Nanobody mutations at the histidine site of HPr

A histidine, the residue that carries a phosphoryl group in HPr proteins, marks this site on the phosphocarrier protein HPr from Lentisphaera. The binder is a nanobody of 118 residues. All structures and binding outcomes described here are computed, and none is measured.

Target: MYTIDATVNNIHGIHCRPSSAIVKGAKSFESSITVNADGQTANLTNILELISLGLPQGASVSISAEGSDEEAAAKKIAELFEEIYDYPDK

Starting nanobody: QVQLVESGGGLVQAGGSLRLSCAASGSGVIMADVGWYRQAPGKQRDFLAVIELDNNTQYADSVKGRFTISRDNAKNTAYLQMNSLKVEDTAVYYCAALITRRGKGLYWGQGTQVTVSS

Predicted starting complex, target first:
Amino acid sequence: MYTIDATVNNIHGIHCRPSSAIVKGAKSFESSITVNADGQTANLTNILELISLGLPQGASVSISAEGSDEEAAAKKIAELFEEIYDYPDK
Amino acid sequence: QVQLVESGGGLVQAGGSLRLSCAASGSGVIMADVGWYRQAPGKQRDFLAVIELDNNTQYADSVKGRFTISRDNAKNTAYLQMNSLKVEDTAVYYCAALITRRGKGLYWGQGTQVTVSS
């Protein structure tokens, strides 16, 4: 199992558009990937579980991946959590 | 207790259309984000579409262009319009919703069968 921390940078947090990108990214890996925030856990096979975490800008998450590609998976998902999807002037 | 009720499933010929509905029960219950999923026999449940309170939507690539999610907030109801149906769309369709205010939480409906015949 590989675990990595990430911080949400998107100005509107992890709403449905960032969540869709994260879930799509998770599907490209063989590993099982879960996200923990404030004691709540979401499996990245279920977009509504991820959305339900209610992650605002600045939220800290812990990403755990387990499988043959666990390190690559966790690192990629961390990048997606930190990505900017919404810009202030639009 | 909050319940989600799907309706609109049934038997349809390939190339046809169906519209599914998902309504939340309970006074003071508000569906915030609503998603549609399906599960074919022997397969895992697949995400199809999600709609936020402000009508922002996201679709799975497999249904983009054929399926449309929408909502009527006055009726506390979400819809999945399914066009150009194929035999491989045969599945049990589920709605799921994040409920706010009274009954807050993530809820799933019991599912509605959609069968597409050739």

Numbering runs sequentially along each chain, without an antibody scheme. On the target, loop residue H15 precedes a helix bearing C16, R17, S20 and K24, while loop residue N46 precedes one bearing I47, L48, E49, I51 and S52.

The nanobody meets the first helix through CDR2 and a framework salt bridge from D61 to target K24. Its CDR3 and framework residues Y37 and F47 meet the second. Each variant is built on and compared with the working design, the best so far.

Variant 1. N56D puts an acid at a CDR2 position with no steady target contact. The rank is essentially unchanged. The aspartate finds no lasting partner either, and the starting nanobody remains the working design.

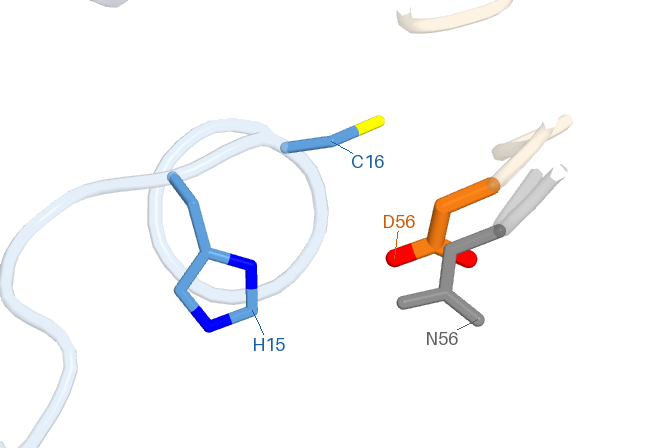
N56D near target H15 and C16, with the old side chain gray, the new one orange and target residues blue. Only one of the repeated predictions is pictured each time, with dashes for its possible hydrogen bonds; the text follows the consensus of the predictions, so the two can differ.

Variant 2. D33P+N56D+Q58E changes CDR1's D33, which grazes target L48 and I51, the unengaged N56, and Q58, which lies against target C16, R17 and S20 and hydrogen-bonds to S20. It ranks higher and becomes the working design. P33 rests on L48 and I51, while D56 hydrogen-bonds to target H15 and touches C16. E58 keeps its neighbors without the hydrogen bond, and binder V50 and L98 lose some packing. Proline beside hydrophobic residues and an acid beside arginine both make chemical sense, but neither is tested alone.

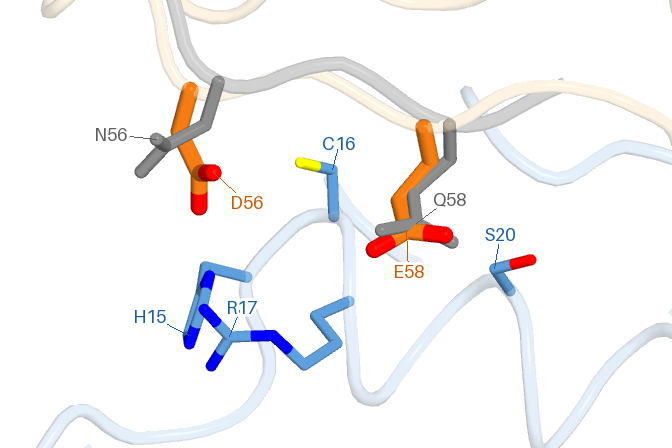
Q58E and N56D with target H15, C16, R17 and S20.

Variant 3. L106A shortens a CDR3 leucine that leans on target L48. A weaker binder is expected, and the mutation is dropped. The complex cannot be modelled reliably, which suggests that L48 needs more cover than a methyl group gives.

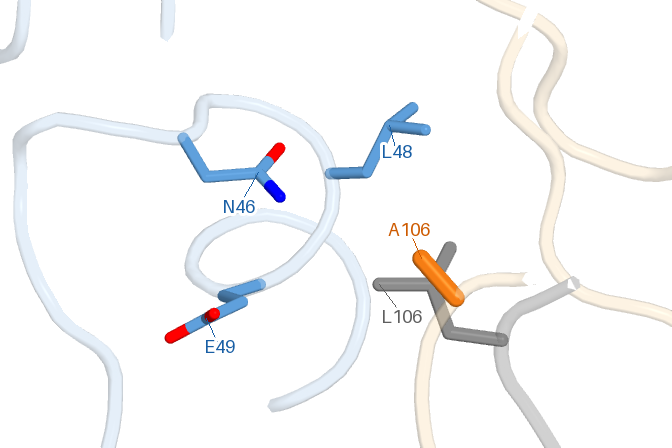
L106A with target N46, L48 and E49.

Variant 4. E52R+D56Y+Y59F alters CDR2, where E52 hydrogen-bonds to the backbone of target C16, D56 hydrogen-bonds to target H15, and Y59 skims target K24. The variant ranks far lower, with no dependable placement, and is discarded. Losing both acids is a plausible cause, since the start of a helix, where C16 sits, generally welcomes negative charge.

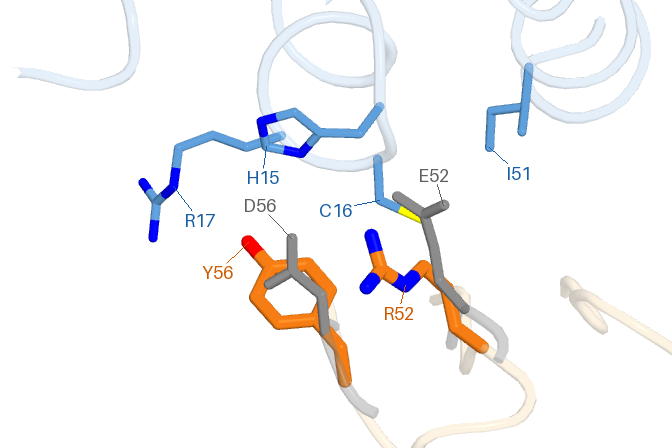
E52R and D56Y with target H15, C16, R17 and I51.

Variant 5. A32G removes a CDR1 methyl group that has no regular contact with the target. The result ranks higher and is carried forward. G32 makes no steady contact either, and binder P33 loses its packing against target L48. The contacts do not explain the gain, though glycine may let the loop settle differently.

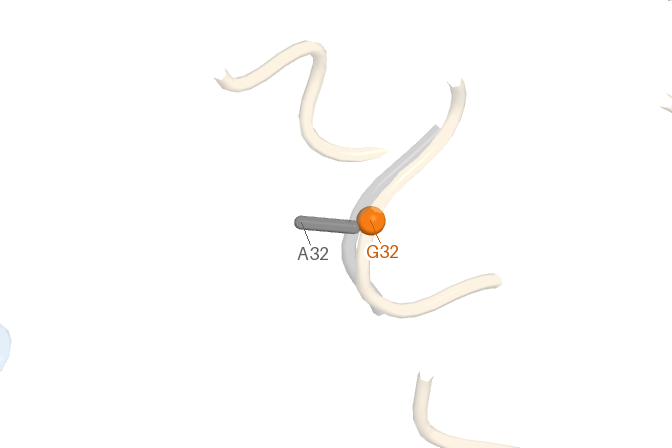
A32G, with no target residue close enough to be drawn.

Variant 6. V50P+D56R+T57S changes CDR2 again. V50 lightly touches target C16, I47, L48 and I51, D56 rests against C16, and T57 brushes it. This combination is expected to bind more weakly and is set aside. P50 presses on C16 and I51, R56 lies against target H15, and S57 still brushes C16. Charge reversal near the helix start, or proline strain in a strand, may outweigh the added packing.

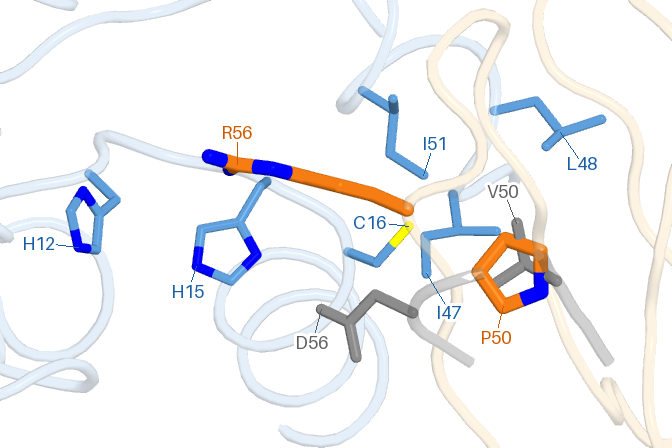
V50P and D56R with target H12, H15, C16, I47, L48 and I51.

Variant 7. T57Q+E58Y replaces the threonine grazing target C16 and the glutamate spanning target C16, R17 and S20. It ranks lower and is not kept. Y58 covers the same residues, but Q57 makes no steady contact. Binder V50 gains packing against C16 as D56 loses it, and Y37 gains packing against target N46. The ring may be a poor exchange for a negative charge near R17.

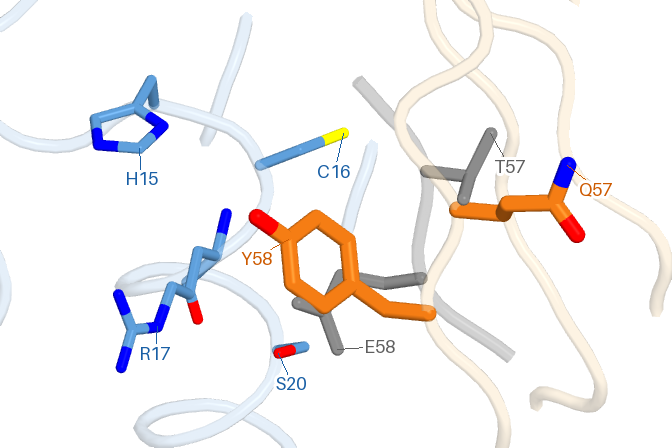
E58Y and T57Q with target H15, C16, R17 and S20.

Variant 8. P33V+G35M+V50M changes P33, which sits against target I51, along with G35 and V50, both at the fringe of target L48. A much weaker binder is expected, so the working design stays. No trustworthy complex emerges, perhaps because the methionines overfill the space facing the second helix.

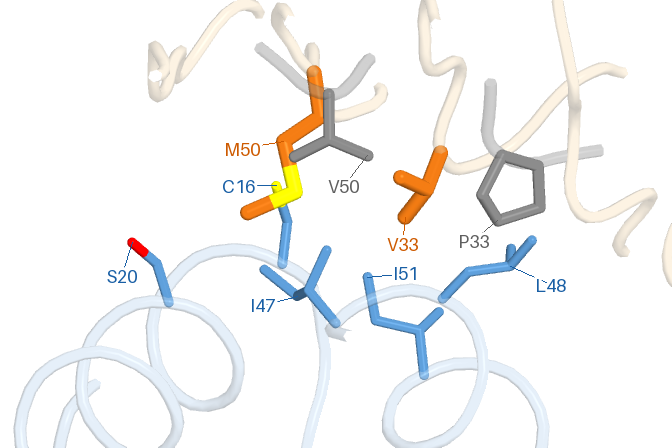
V50M and P33V with target C16, S20, I47, L48 and I51.

Variant 9. E58Q+A96R+L106F restores the glutamine facing target C16, R17 and S20 and enlarges CDR3 residues A96 and L106, which respectively graze and rest on target L48. The rank falls sharply, and the variant is dropped. Q58 keeps the same neighbors, R96 reaches L48, and F106 touches both L48 and target E49. Binder Y37 loses its hydrogen bond to target N46 and its packing against L48. A bulky charge beside that leucine may disturb the fit.

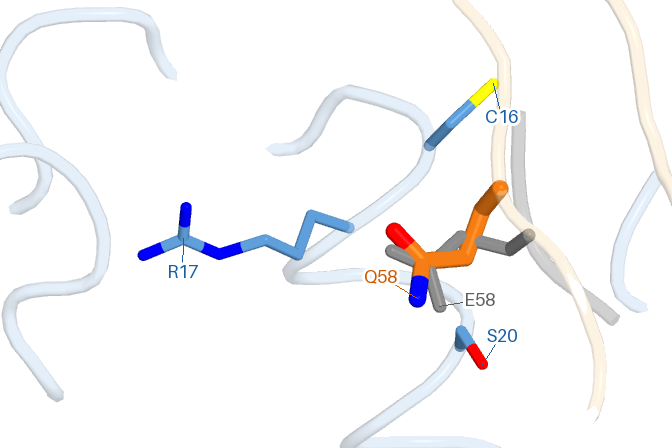
E58Q with target C16, R17 and S20.

Variant 10. E52S+A96Y+L98F changes E52, bonded to the target's C16 backbone, A96, close to target L48, and CDR3's L98, which contacts target I51 and S52. This variant ranks far lower and is rejected. Its binding geometry is uncertain, so the lost acid and crowding by the new rings both remain possible causes.

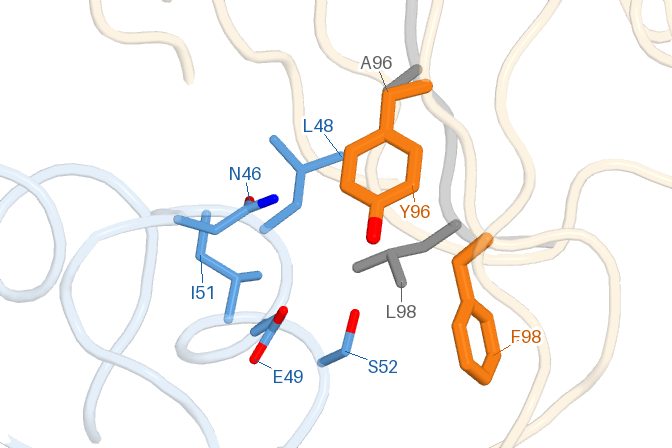
L98F and A96Y with target N46, L48, E49, I51 and S52.

Variant 11. P33L+E52G+A96I replaces the proline against target I51, the glutamate bonded to target C16, and the alanine near target L48. Predicted binding is much weaker, and the working design stands. No reliable arrangement is found. Larger hydrophobic side chains may not fit here, or may fail to make up for the missing acid.

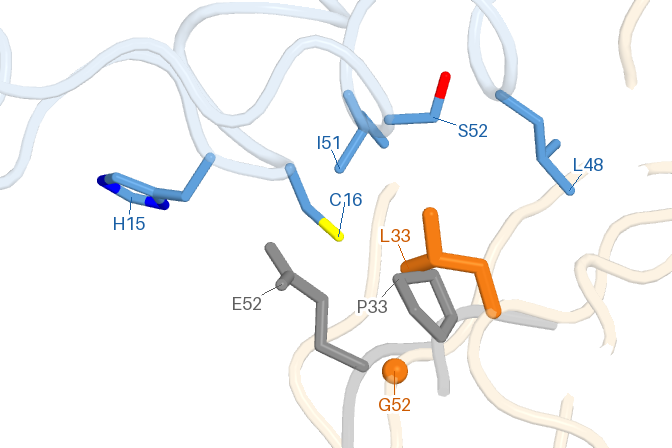
P33L and E52G with target H15, C16, L48, I51 and S52.

Variant 12. E52Y+T57L exchanges the backbone-binding glutamate and the lightly engaged threonine, both beside target C16. It ranks far lower, lacks a credible docking position and is discarded. Every removal of the acid at 52 so far has fared this way, suggesting that the charge matters, although other mutations always accompany it.

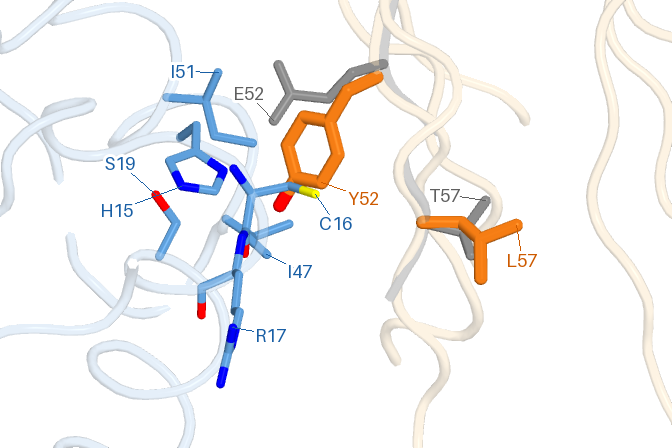
E52Y and T57L laid onto the earlier design's pose, with target H15, C16, R17, S19, I47 and I51.

Variant 13. L106F alone puts a ring in place of the leucine resting on target L48. The variant is expected to be a weaker binder and is not kept. F106 touches L48 and target E49, but binder Y37 loses its packing against L48. In this setting, the ring seems to displace a useful contact.

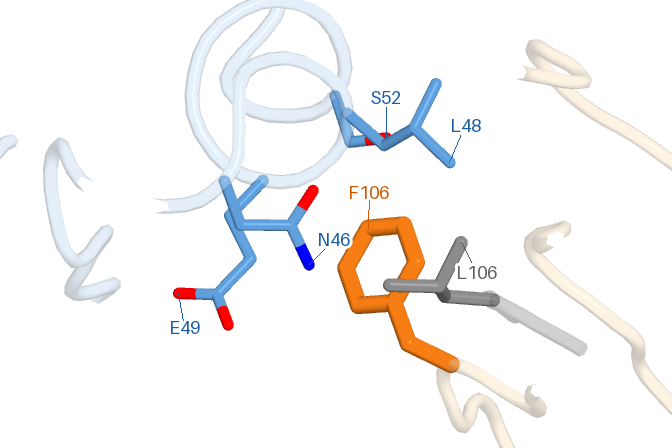
L106F with target N46, L48, E49 and S52.

Variant 14. V50Y+L106Y places tyrosines at V50, loosely surrounded by target C16, I47, L48 and I51, and at L106, against L48. The pair ranks far lower and is abandoned. The model gives no clear complex, and a ring at 50 may simply be too large for the space.

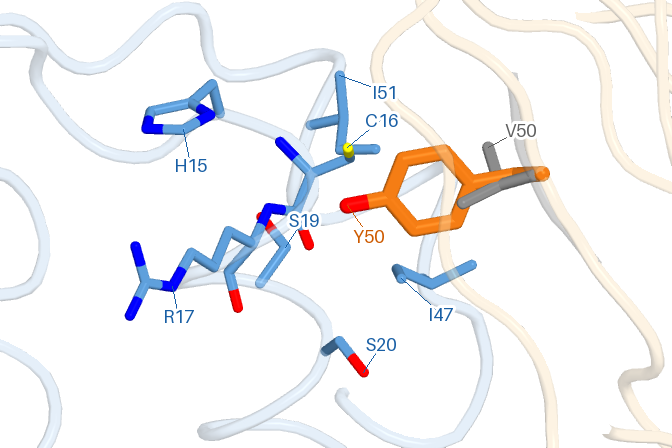
V50Y laid onto the earlier design's pose, with target H15, C16, R17, S19, S20, I47 and I51.

Variant 15. D56N+E58G+A97P changes D56, against target C16, E58, against target C16, R17 and S20, and CDR3's A97, marginally touching target L48. A far weaker binder is expected, and nothing is carried forward. With no dependable structure, the cause could be lost charge and packing in CDR2 or a proline distorting the base of CDR3.

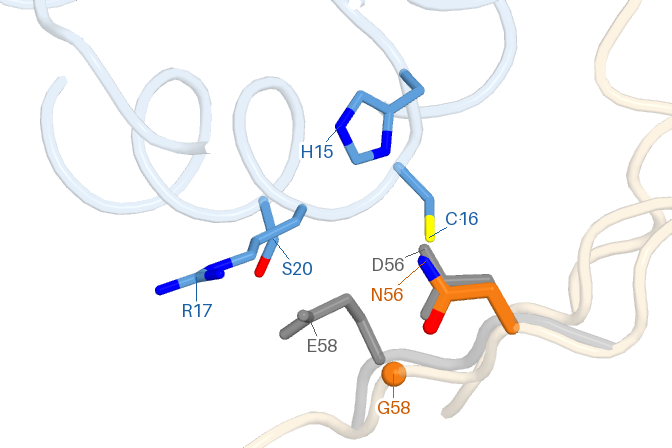
E58G and D56N laid onto the earlier design's pose, with target H15, C16, R17 and S20.

Variant 16. E58W+L98W substitutes tryptophan for the glutamate along target C16, R17 and S20 and for the leucine against target I51 and S52. It ranks lower, leaving the working design in place. W58 keeps those neighbors and hydrogen-bonds to S20, while W98 touches target E49 and S52. Binder V50 and E52 gain packing, but Y37 loses target L48 and D61 loses its salt bridge to target K24. The large rings probably shift the interface.

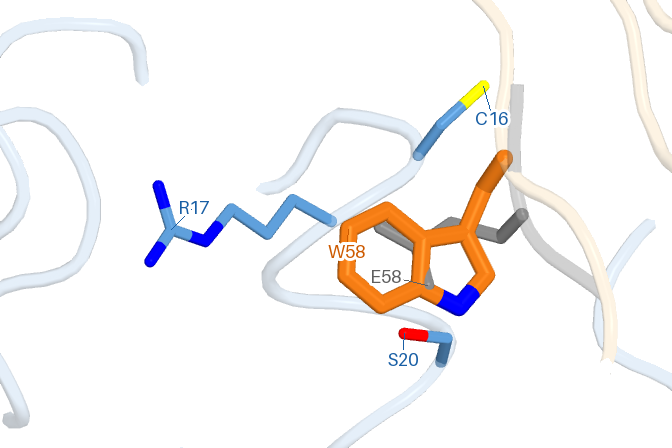
E58W with target C16, R17 and S20.

Variant 17. E52D+L106F shortens the acid bonded to the target's C16 backbone and enlarges the leucine against target L48. The pair is expected to be a stronger binder and becomes the working design. D52 still touches C16, but binder D56 now makes the backbone hydrogen bond. F106 covers target N46 and L48, where binder Y37 loses its contacts, and binder V50 closes on target C16 and I51. Since L106F alone ranks lower, E52D makes the difference here, perhaps by letting the nanobody reseat around the ring.

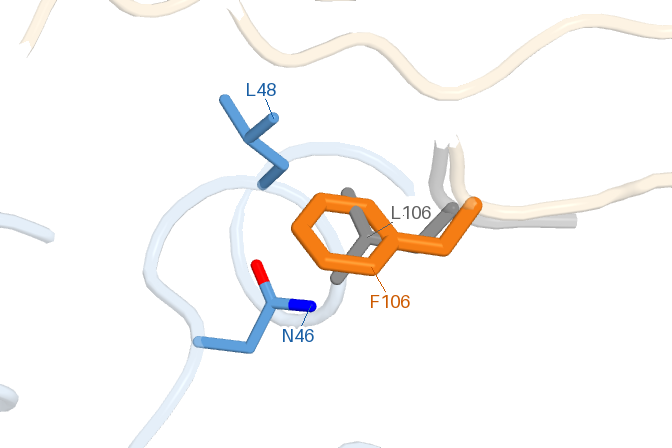
L106F with target N46 and L48, the old binder laid onto the new pose.

Variant 18. D54G+L98A+K104L changes CDR2's D54, which has no steady contact, and CDR3's L98, now against target L48, and K104, which skims target Q40 and S52. The variant ranks higher and is kept. G54 stays clear, A98 only grazes L48 and S52, and L104 brushes S52. Binder F106 leaves target N46 and gains E49 and S52, while binder V50 gains target I47. The smaller residue at 98 may make room for the ring, though no mutation is isolated.

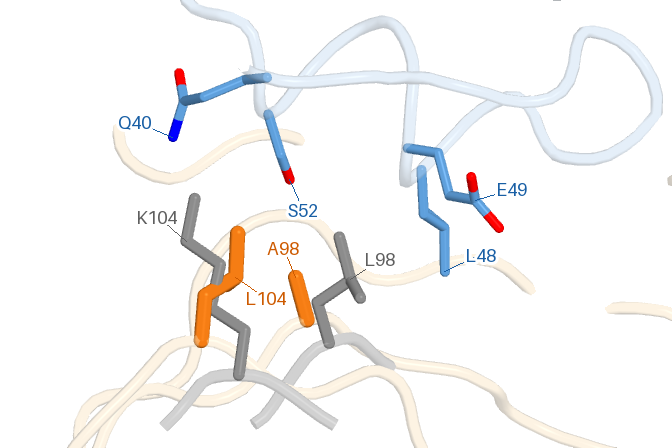
L98A and K104L with target Q40, L48, E49 and S52.

This last working design is the best overall. It ranks far higher than the start, and its interface is predicted with confidence. It carries A32G+D33P+E52D+D54G+N56D+Q58E+L98A+K104L+L106F.

Final nanobody: QVQLVESGGGLVQAGGSLRLSCAASGSGVIMGPVGWYRQAPGKQRDFLAVIDLGNDTEYADSVKGRFTISRDNAKNTAYLQMNSLKVEDTAVYYCAAAITRRGLGFYWGQGTQVTVSS

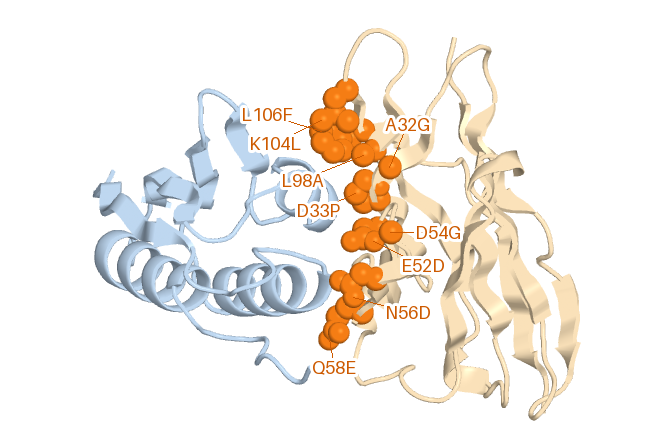
The final complex, with the target pale blue, the binder pale orange and side chains that differ from the start as orange spheres.

The predictions favor acidic side chains along the target's first helix. Binder D52 sits against target C16, D56 hydrogen-bonds to target H15 and the C16 backbone, E58 lies across target C16, R17 and S20, and D61 pairs with target K24.

At the second helix, they favor closely fitted hydrophobic groups. Binder P33 meets target I51, F47 meets target I47, and V50 bridges target C16, I47 and I51. Position 106 needs enough bulk to cover target L48, with phenylalanine favored only alongside D52. Away from the direct contacts, glycine is preferred to alanine at binder position 32.

The predictions disfavor removing the acids at binder positions 52, 56 and 58, adding bulk at 35, 50, 96 or 98, and shrinking 106 to alanine. Except for the last, these warnings come from combined mutations, so the part played by each position remains an inference.